Biochemist: How does a binder cover exposed hydrophobic side chains while satisfying the charges around them? That is the problem at this site on an SCP2 domain-containing protein from Pseudomonadota.

The target sequence is: MIEKLPELVNNNEALIRRGRWLNDVFLVEVGEIQYLVHVAAGRVECVETGPFVMPSWTFAIRGSEATWTRFWQSVPAPGDNDLFALRKTGEMTIEGNLKPFMANLIYVKEVLAMPRLLDDKT

The starting minibinder, 68 residues long, is: DKKEKRYRIIDKIIKIAKKIIKEKKGSKKEIEKALFKAFKKFMEKNGLDDFYSLEELKETAKFLVDLQ

The two are predicted to dock like this:
């Protein structure tokens, strides 16, 4: 899912433009697996898959595999479609330097929703 | 540069939000609407409309209320 982000994001010029301000690495945790998402001016340059030793990232978004499975449904249920709703219930966490996250809030939400477009809607 | 200015705008938005949250009584939705209106007014008054969309200001207001 997360490893497909370069393909999913970099073919979407409107999304790249929305994220043009973001030049950071953020962490996504899906259960026990961690990913580092490298963003340069709204392009996802690469995704590194864990395990990591002392990784460097600006902000992190964490959730269980089950939580991400519900979020990635092609049409998620209300409450499962929104990172903020999942954070409010404690099913996701958003931590670290929150300034780049808030400055690129819609971009990050849209990037993390891109796997909903994958054909193997598992 | 424009990235740094966008981040400085976040600092000012946070200050506006803290003041309103501290002073305003109401539901989370009422406070969220007050934050959005204040953010929009701040952006318009300072000629910063190109830095954030209305959608971004609405979501920022929602996030800041939920952090409290």
């Amino acid at each position: 899912m997360i490893e497909k982000l370069p393909e999913l994001v970099n073919n979407n010029e409107a999304l790249i433009r929305r994220g043009r301000w973001l030049n950071d690495v953020f962490l996504v945790e899906v259960g026990e697996i961690q990913y580092l998402v490298h963003v340069a001016a709204g392009r996802v340059e690469c995704v590194e898959t864990g395990p990591f030793v002392m990784p460097s990232w600006t902000f992190a978004i964490r959730g269980s595999e089950a939580t991400w499975t519900r979020f990635w449904q092609s049409v998620p249920a209300p409450g499962d479609n929104d990172l903020f709703a999942l954070r409010k219930t404690g099913e996701m966490t958003i931590e670290g330097n929150l300034k780049p996250f808030m400055a690129n809030l819609i971009y990050v939400k849209e990037v993390l929703a891109m796997p909903r477009l994958l054909d193997d809607k598992t | 540069d424009k990235k740094e200015k966008r981040y400085r705008i976040i600092d000012k938005i946070i200050k506006i939000a803290k003041k309103i949250i501290k002073e305003k009584k109401g539901s989370k939705k009422e406070i969220e609407k007050a934050l959005f209106k204040a953010f929009k007014k701040f952006m318009e008054k300072n000629g910063l409309d190109d830095f954030y969309s209305l959608e971004e200001l609405k979501e920022t207001a929602k996030f800041l209320v939920d952090l409290q």

Structural biologist: The binder meets this mostly helical site chiefly through its helices 1 and 3. All structures and binding effects here are computed, not measured. Mutations are always in the binder.

Biochemist: What does the first trial, p.Asp11Tyr/p.Tyr52Met, do?

Structural biologist: Asp11 in helix 1 forms a salt bridge with target Lys99, while loop residue Tyr52 grazes target Ala103. Predicted binding is weaker. Tyr11 only brushes Lys99, and Met52 has no stable contact. The lost charge pair may be responsible, though neither mutation is isolated.

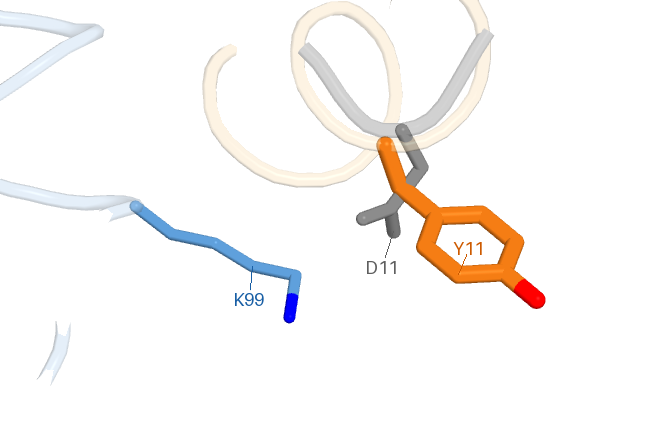
Binder p.Asp11Tyr beside target Lys99, with the old side chain gray, the new one orange and the target blue. Each close-up shows one of several predicted models, with close polar atoms joined by dashes; only those that persist from model to model count as bonds in the text.

Biochemist: And p.Arg6Glu/p.Leu64Lys?

Structural biologist: Arg6 in helix 1 rests against target Trp21 and Ala103, hydrogen-bonding to the latter's backbone; Leu64 in helix 3 touches target Met102. The modelled interface deteriorates sharply. The binder cannot be placed reliably, so there are no new contacts to interpret.

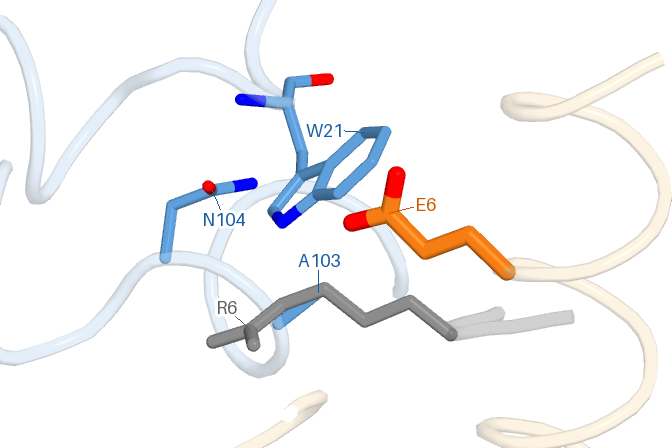
Binder p.Arg6Glu with target Trp21, Ala103 and Asn104.

Biochemist: What about p.Leu67Met?

Structural biologist: Leu67, near the end of helix 3, skims target Arg87 and Leu98. Predicted binding is essentially unchanged, so the start remains the running best. Met67 settles against Leu98 and binder Asp66 gains a backbone hydrogen bond to Arg87, apparently to little effect.

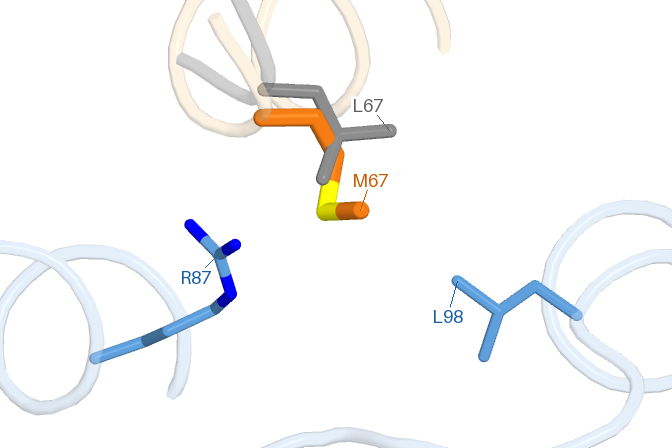
Binder p.Leu67Met with target Arg87 and Leu98.

Biochemist: How does p.Tyr7Val/p.Leu67Arg fare?

Structural biologist: Tyr7 in helix 1 lies against target Pro100 and Ala103, while Leu67 is peripheral. The modelled interface deteriorates. Val7 touches target Lys99 instead, Arg67 makes a backbone hydrogen bond to target Arg87, and binder Phe63 also reaches that arginine. Valine may be too small, or Arg67's charge unwelcome.

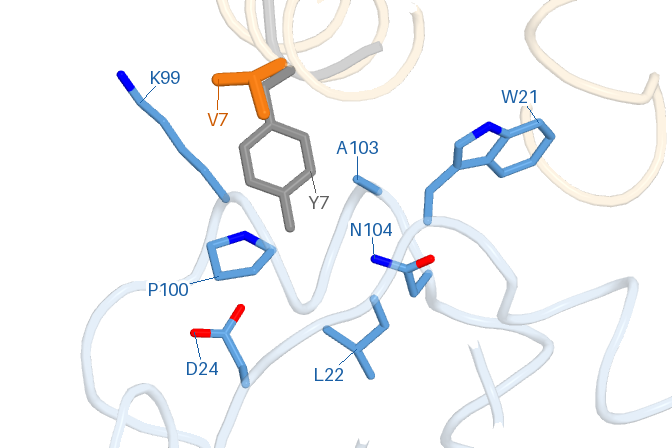
Binder p.Tyr7Val with target residues including Lys99, Pro100 and Ala103.

Biochemist: What happens with p.Phe63Leu?

Structural biologist: Phe63 in helix 3 nestles among target Phe84, Leu98, Phe101 and Met102. Predicted binding is much weaker. Leucine keeps only Phe84 and Met102, suggesting that this hydrophobic pocket needs the ring's size and shape.

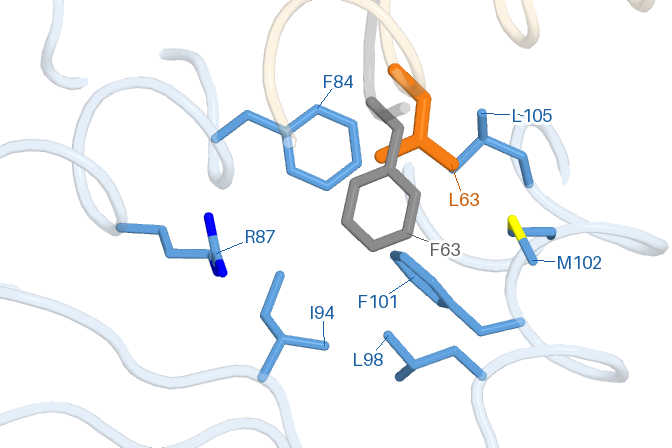
Binder p.Phe63Leu with target residues including Phe84, Leu98, Phe101 and Met102.

Biochemist: And p.Glu56Lys/p.Leu67Phe?

Structural biologist: Glu56 in helix 3 leans on target Ile106, and Leu67 hardly reaches the target. The modelled interface deteriorates severely, leaving no trustworthy arrangement. Added positive charge may suit this lysine-rich site poorly, but no contacts can confirm that.

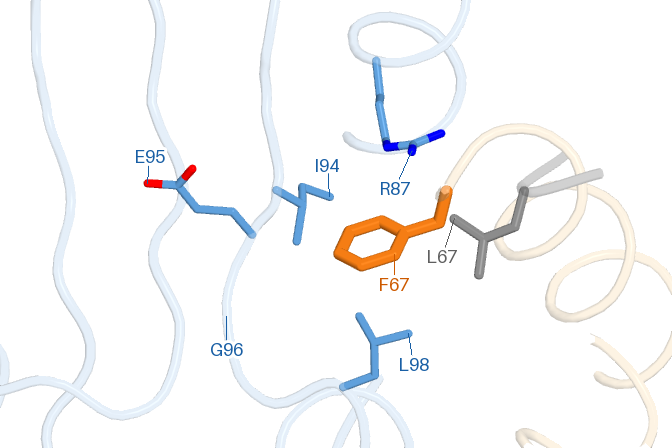
Binder p.Leu67Phe with target residues including Arg87 and Leu98.

Biochemist: What does p.Glu59Ala do?

Structural biologist: Glu59 in helix 3 lies across target Leu105 and Ile106 and pairs with target Lys109, although the target's acidic Asp82 is close. Predicted binding is weaker. Alanine retains only Ile106, and binder Glu55 now sits near the like-charged target Glu110. Glutamate probably contributes both reach and charge.

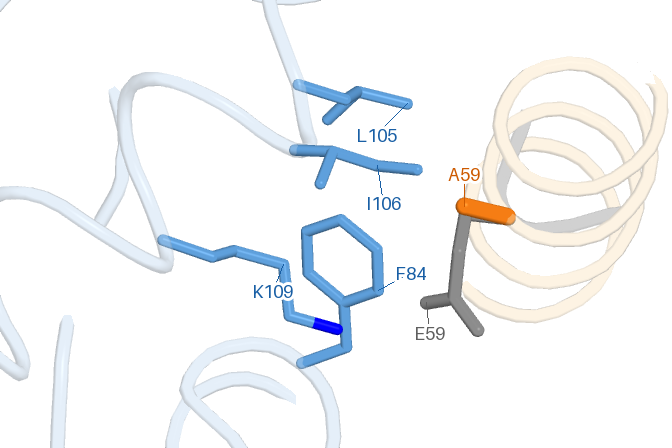
Binder p.Glu59Ala with target Phe84, Leu105, Ile106 and Lys109.

Biochemist: And p.Asp11Asn/p.Glu59Lys?

Structural biologist: These acids form salt bridges with target Lys99 and Lys109, respectively. Predicted binding is far weaker, with no dependable placement of the binder. Removing both pairs and putting a positive charge near Lys109 is a plausible cause.

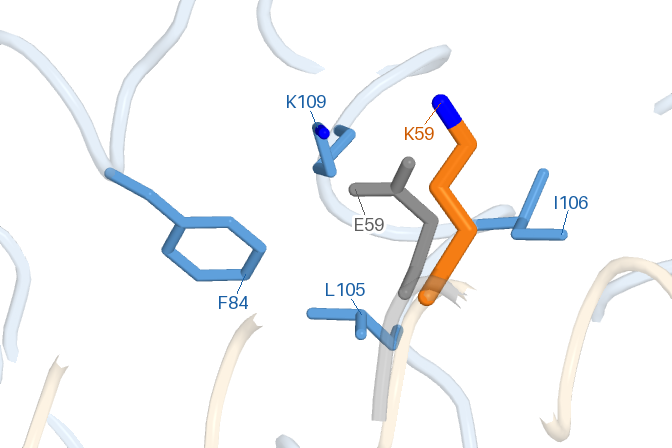
Binder p.Glu59Lys with target Phe84, Leu105, Ile106 and Lys109.

Biochemist: How about p.Asp50Glu/p.Lys62Glu?

Structural biologist: Loop residue Asp50 grazes target Arg20. Lys62 in helix 3 pairs with target Asp82 and touches target Phe84, near target Lys109. The modelled interface holds level, and neither mutation is kept. Glu50 has no lasting contact. Glu62 pairs with target Lys88 but sits near Asp82's like charge, and binder Glu55 loses its bridge to target Arg18. Gains and losses may cancel.

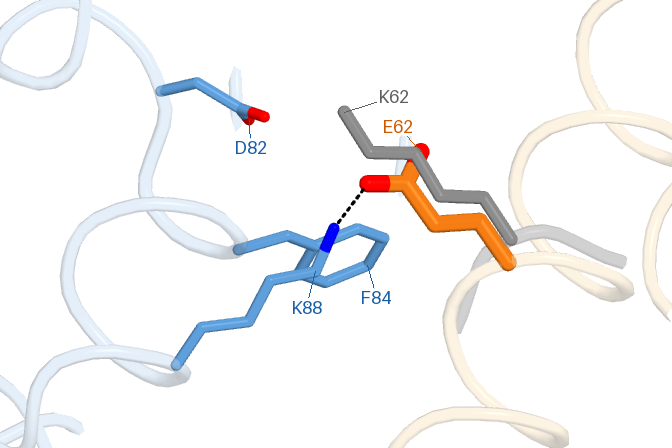
Binder p.Lys62Glu with target Asp82, Phe84 and Lys88.

Biochemist: What comes of p.Arg6Trp/p.Tyr7Asp?

Structural biologist: Together, Arg6 and Tyr7 cover target Trp21, Pro100 and Ala103. The modelled interface deteriorates greatly. Trp6 keeps arginine's packing without its hydrogen bond, Asp7 contacts target Lys99 with a backbone hydrogen bond, and binder Ile10 leaves target Met102. Losing either Arg6's bond or the nonpolar cover could explain it.

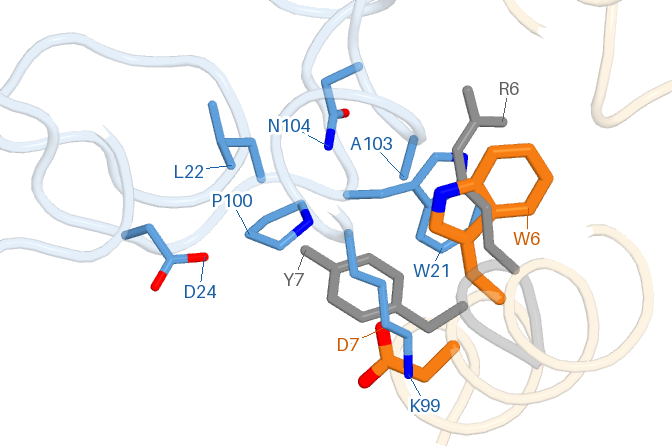
Binder p.Arg6Trp/p.Tyr7Asp with target residues including Trp21, Lys99, Pro100 and Ala103.

Biochemist: And p.Asp11Asn/p.Phe63Tyr?

Structural biologist: Asp11 pairs with target Lys99, and Phe63 fills the hydrophobic pocket. Predicted binding is much weaker. Asn11 touches Lys99 without a salt bridge, Tyr63 loses target Leu98, and binder Ile10 loses target Ala103. The pocket may tolerate a hydroxyl poorly, but the missing charge could also matter.

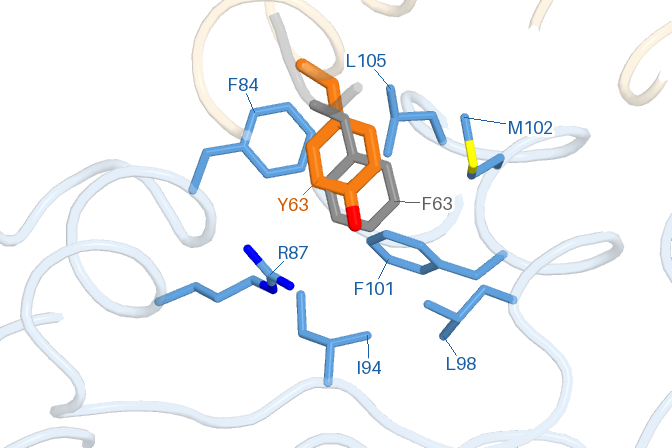
Binder p.Phe63Tyr with target residues including Phe84, Leu98, Phe101 and Met102.

Biochemist: What about p.Lys3Glu/p.Asp50Glu?

Structural biologist: Lys3 in helix 1 brushes target Trp21 and Asn23, as Asp50 does target Arg20. Predicted binding is stronger, and this becomes the running best. Glu3 hydrogen-bonds to Asn23, and binder Arg6 to target Asn104. Glu50 has no persistent partner, so Glu3 seems the likelier contributor, though it is not isolated.

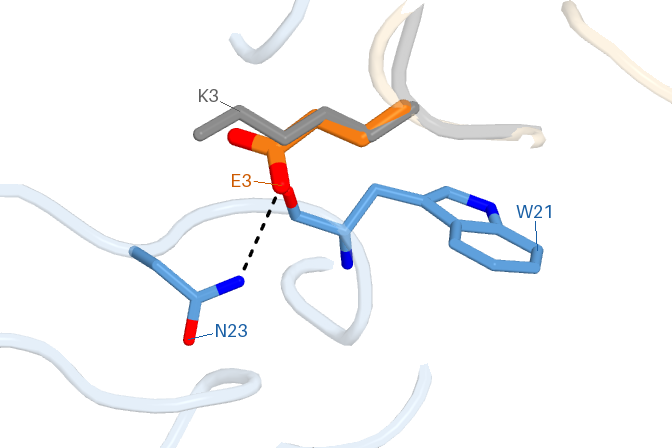
Binder p.Lys3Glu with target Trp21 and Asn23.

Biochemist: On that background, what does p.Tyr52Leu/p.Glu59Asp do?

Structural biologist: Tyr52 now rests on target Ala103, and Glu59 engages target Ile106 and Lys109. The modelled interface deteriorates markedly. Leu52 keeps Ala103; Asp59 keeps the salt bridge but trades Ile106 for target Phe84. Binder Glu55 loses target Arg18. Charge alone may not suffice at position 59, although Leu52 could share responsibility.

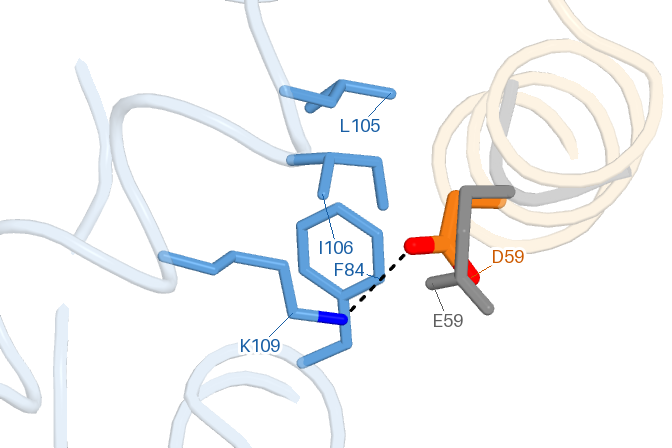
Binder p.Glu59Asp with target Phe84, Leu105, Ile106 and Lys109.

Biochemist: And p.Glu3Lys/p.Leu67Phe?

Structural biologist: Glu3 hydrogen-bonds to target Asn23, while Leu67 skims target Arg87. Predicted binding stays about the same, and the running best stands. The bonds to target Asn23 and Asn104 vanish, but Lys3 meets target Trp21, Phe67 meets target Leu98, and binder Phe63 reaches Arg87, perhaps compensating. Phe67 being tolerated here casts suspicion on Lys56 in the earlier pair.

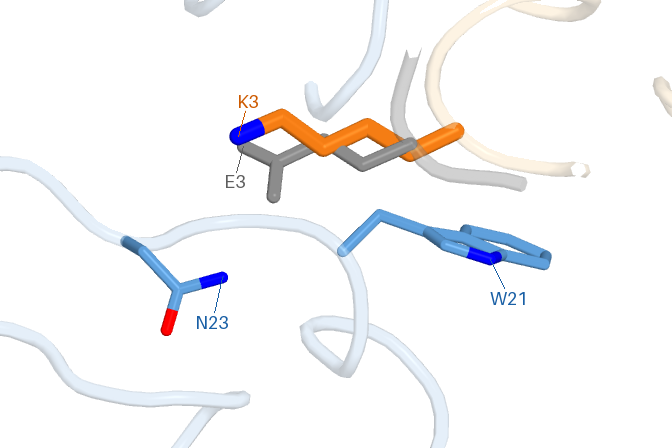
Binder p.Glu3Lys with target Trp21 and Asn23.

Biochemist: How does p.Glu3Gln/p.Phe63Leu fare?

Structural biologist: Glu3 bonds to target Asn23, and Phe63 occupies its pocket. Predicted binding is far weaker. Gln3 preserves the hydrogen bond, while Leu63 loses target Leu98. Given leucine's earlier effect alone, the missing ring is the probable cause.

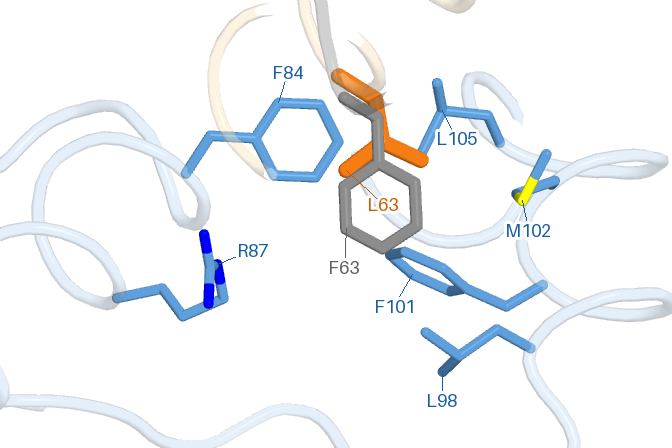
Binder p.Phe63Leu with target residues including Phe84, Leu98, Phe101 and Met102.

Biochemist: What about p.Glu59Ile/p.Leu64Phe?

Structural biologist: Glu59 contacts target Ile106 and Lys109, and Leu64 target Met102. The modelled interface deteriorates steeply. Ile59 touches target Phe84, Leu105 and Ile106, and Phe64 stays on Met102. Extra packing may not repay the lost salt bridge, or Phe64 may be too bulky.

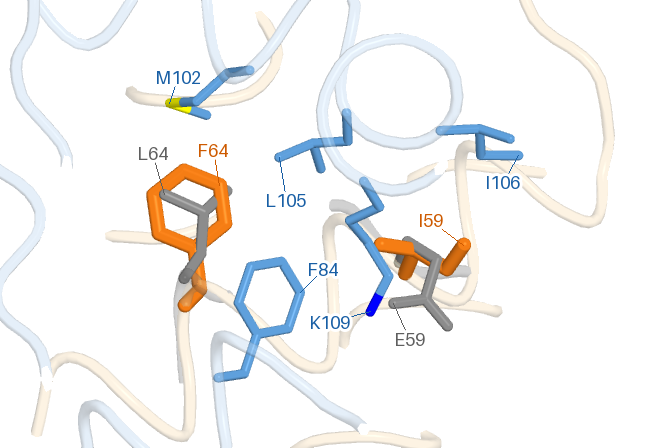
Binder p.Glu59Ile/p.Leu64Phe with target Phe84, Met102, Leu105, Ile106 and Lys109.

Biochemist: And p.Tyr7Leu?

Structural biologist: In the running best, Tyr7 lies against target Lys99, Pro100 and Ala103. The modelled interface improves, so leucine is carried forward. It keeps Lys99 and Pro100, while binder Glu3 gains target Trp21 and binder Arg6 loses its bond to target Asn104. Leucine may fit more comfortably, but the contacts do not clearly explain the gain.

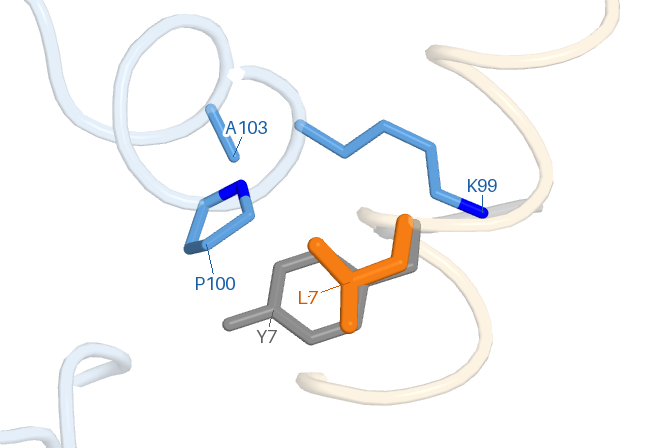
Binder p.Tyr7Leu with target Lys99, Pro100 and Ala103.

Biochemist: What happens with p.Phe51Leu/p.Thr60Leu?

Structural biologist: Loop residue Phe51 has no stable target contact at this point, and Thr60 in helix 3 just reaches target Met102 and Leu105. Predicted binding is stronger, and both mutations stay. Leu51 also lacks a partner, whereas Leu60 presses against Met102 and Leu105. Fuller hydrophobic coverage is a likely reason, though a loop effect cannot be excluded.

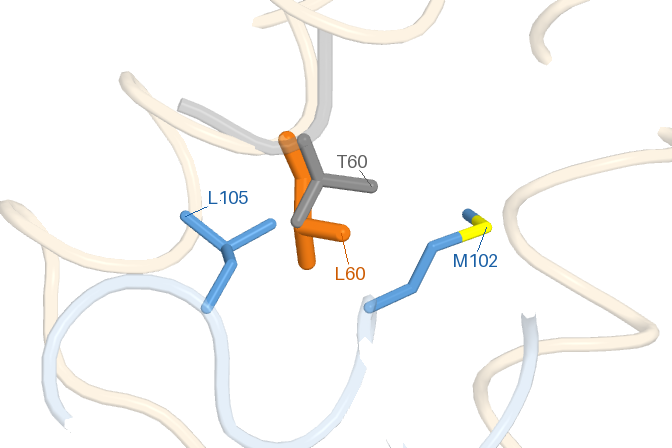
Binder p.Thr60Leu with target Met102 and Leu105.

Biochemist: Which design is best overall?

Structural biologist: The one carrying p.Lys3Glu/p.Tyr7Leu/p.Asp50Glu/p.Phe51Leu/p.Thr60Leu. Its predicted binding is far stronger than the start's, and its interface is modelled with confidence.

Its sequence is: DKEEKRLRIIDKIIKIAKKIIKEKKGSKKEIEKALFKAFKKFMEKNGLDELYSLEELKELAKFLVDLQ

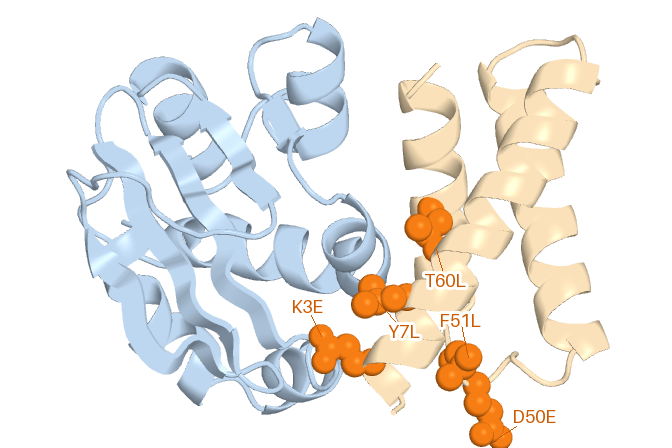
The whole final complex, with the target pale blue, the binder pale orange and side chains that differ from the start as orange spheres.

Biochemist: So what does this target want from a binder?

Structural biologist: The predictions favor a hydrophobic centre, with binder Phe63 against target Phe84, Phe101 and Met102. Binder Ile10, Ile14, Leu60 and Leu64 also gather around that methionine, and Leu7 covers target Lys99 and Pro100.

Around this centre they favor matched polar partners: binder Asp11, Glu55, Glu59 and Lys62 pair with target Lys99, Arg18, Lys109 and Asp82, respectively. Binder Arg6 hydrogen-bonds to the backbone of target Ala103, and binder Glu3 to target Asn23. Positions 3, 62 and 67 appear more tolerant of change.

The predictions argue most clearly against shrinking binder Phe63 to leucine or stripping Glu59 of its charge and reach. With less certainty, because those mutations came in pairs, they also disfavor replacing binder Arg6 or Asp11, adding a hydroxyl at position 63, putting valine or aspartate at 7, or placing lysine at 56 or 64.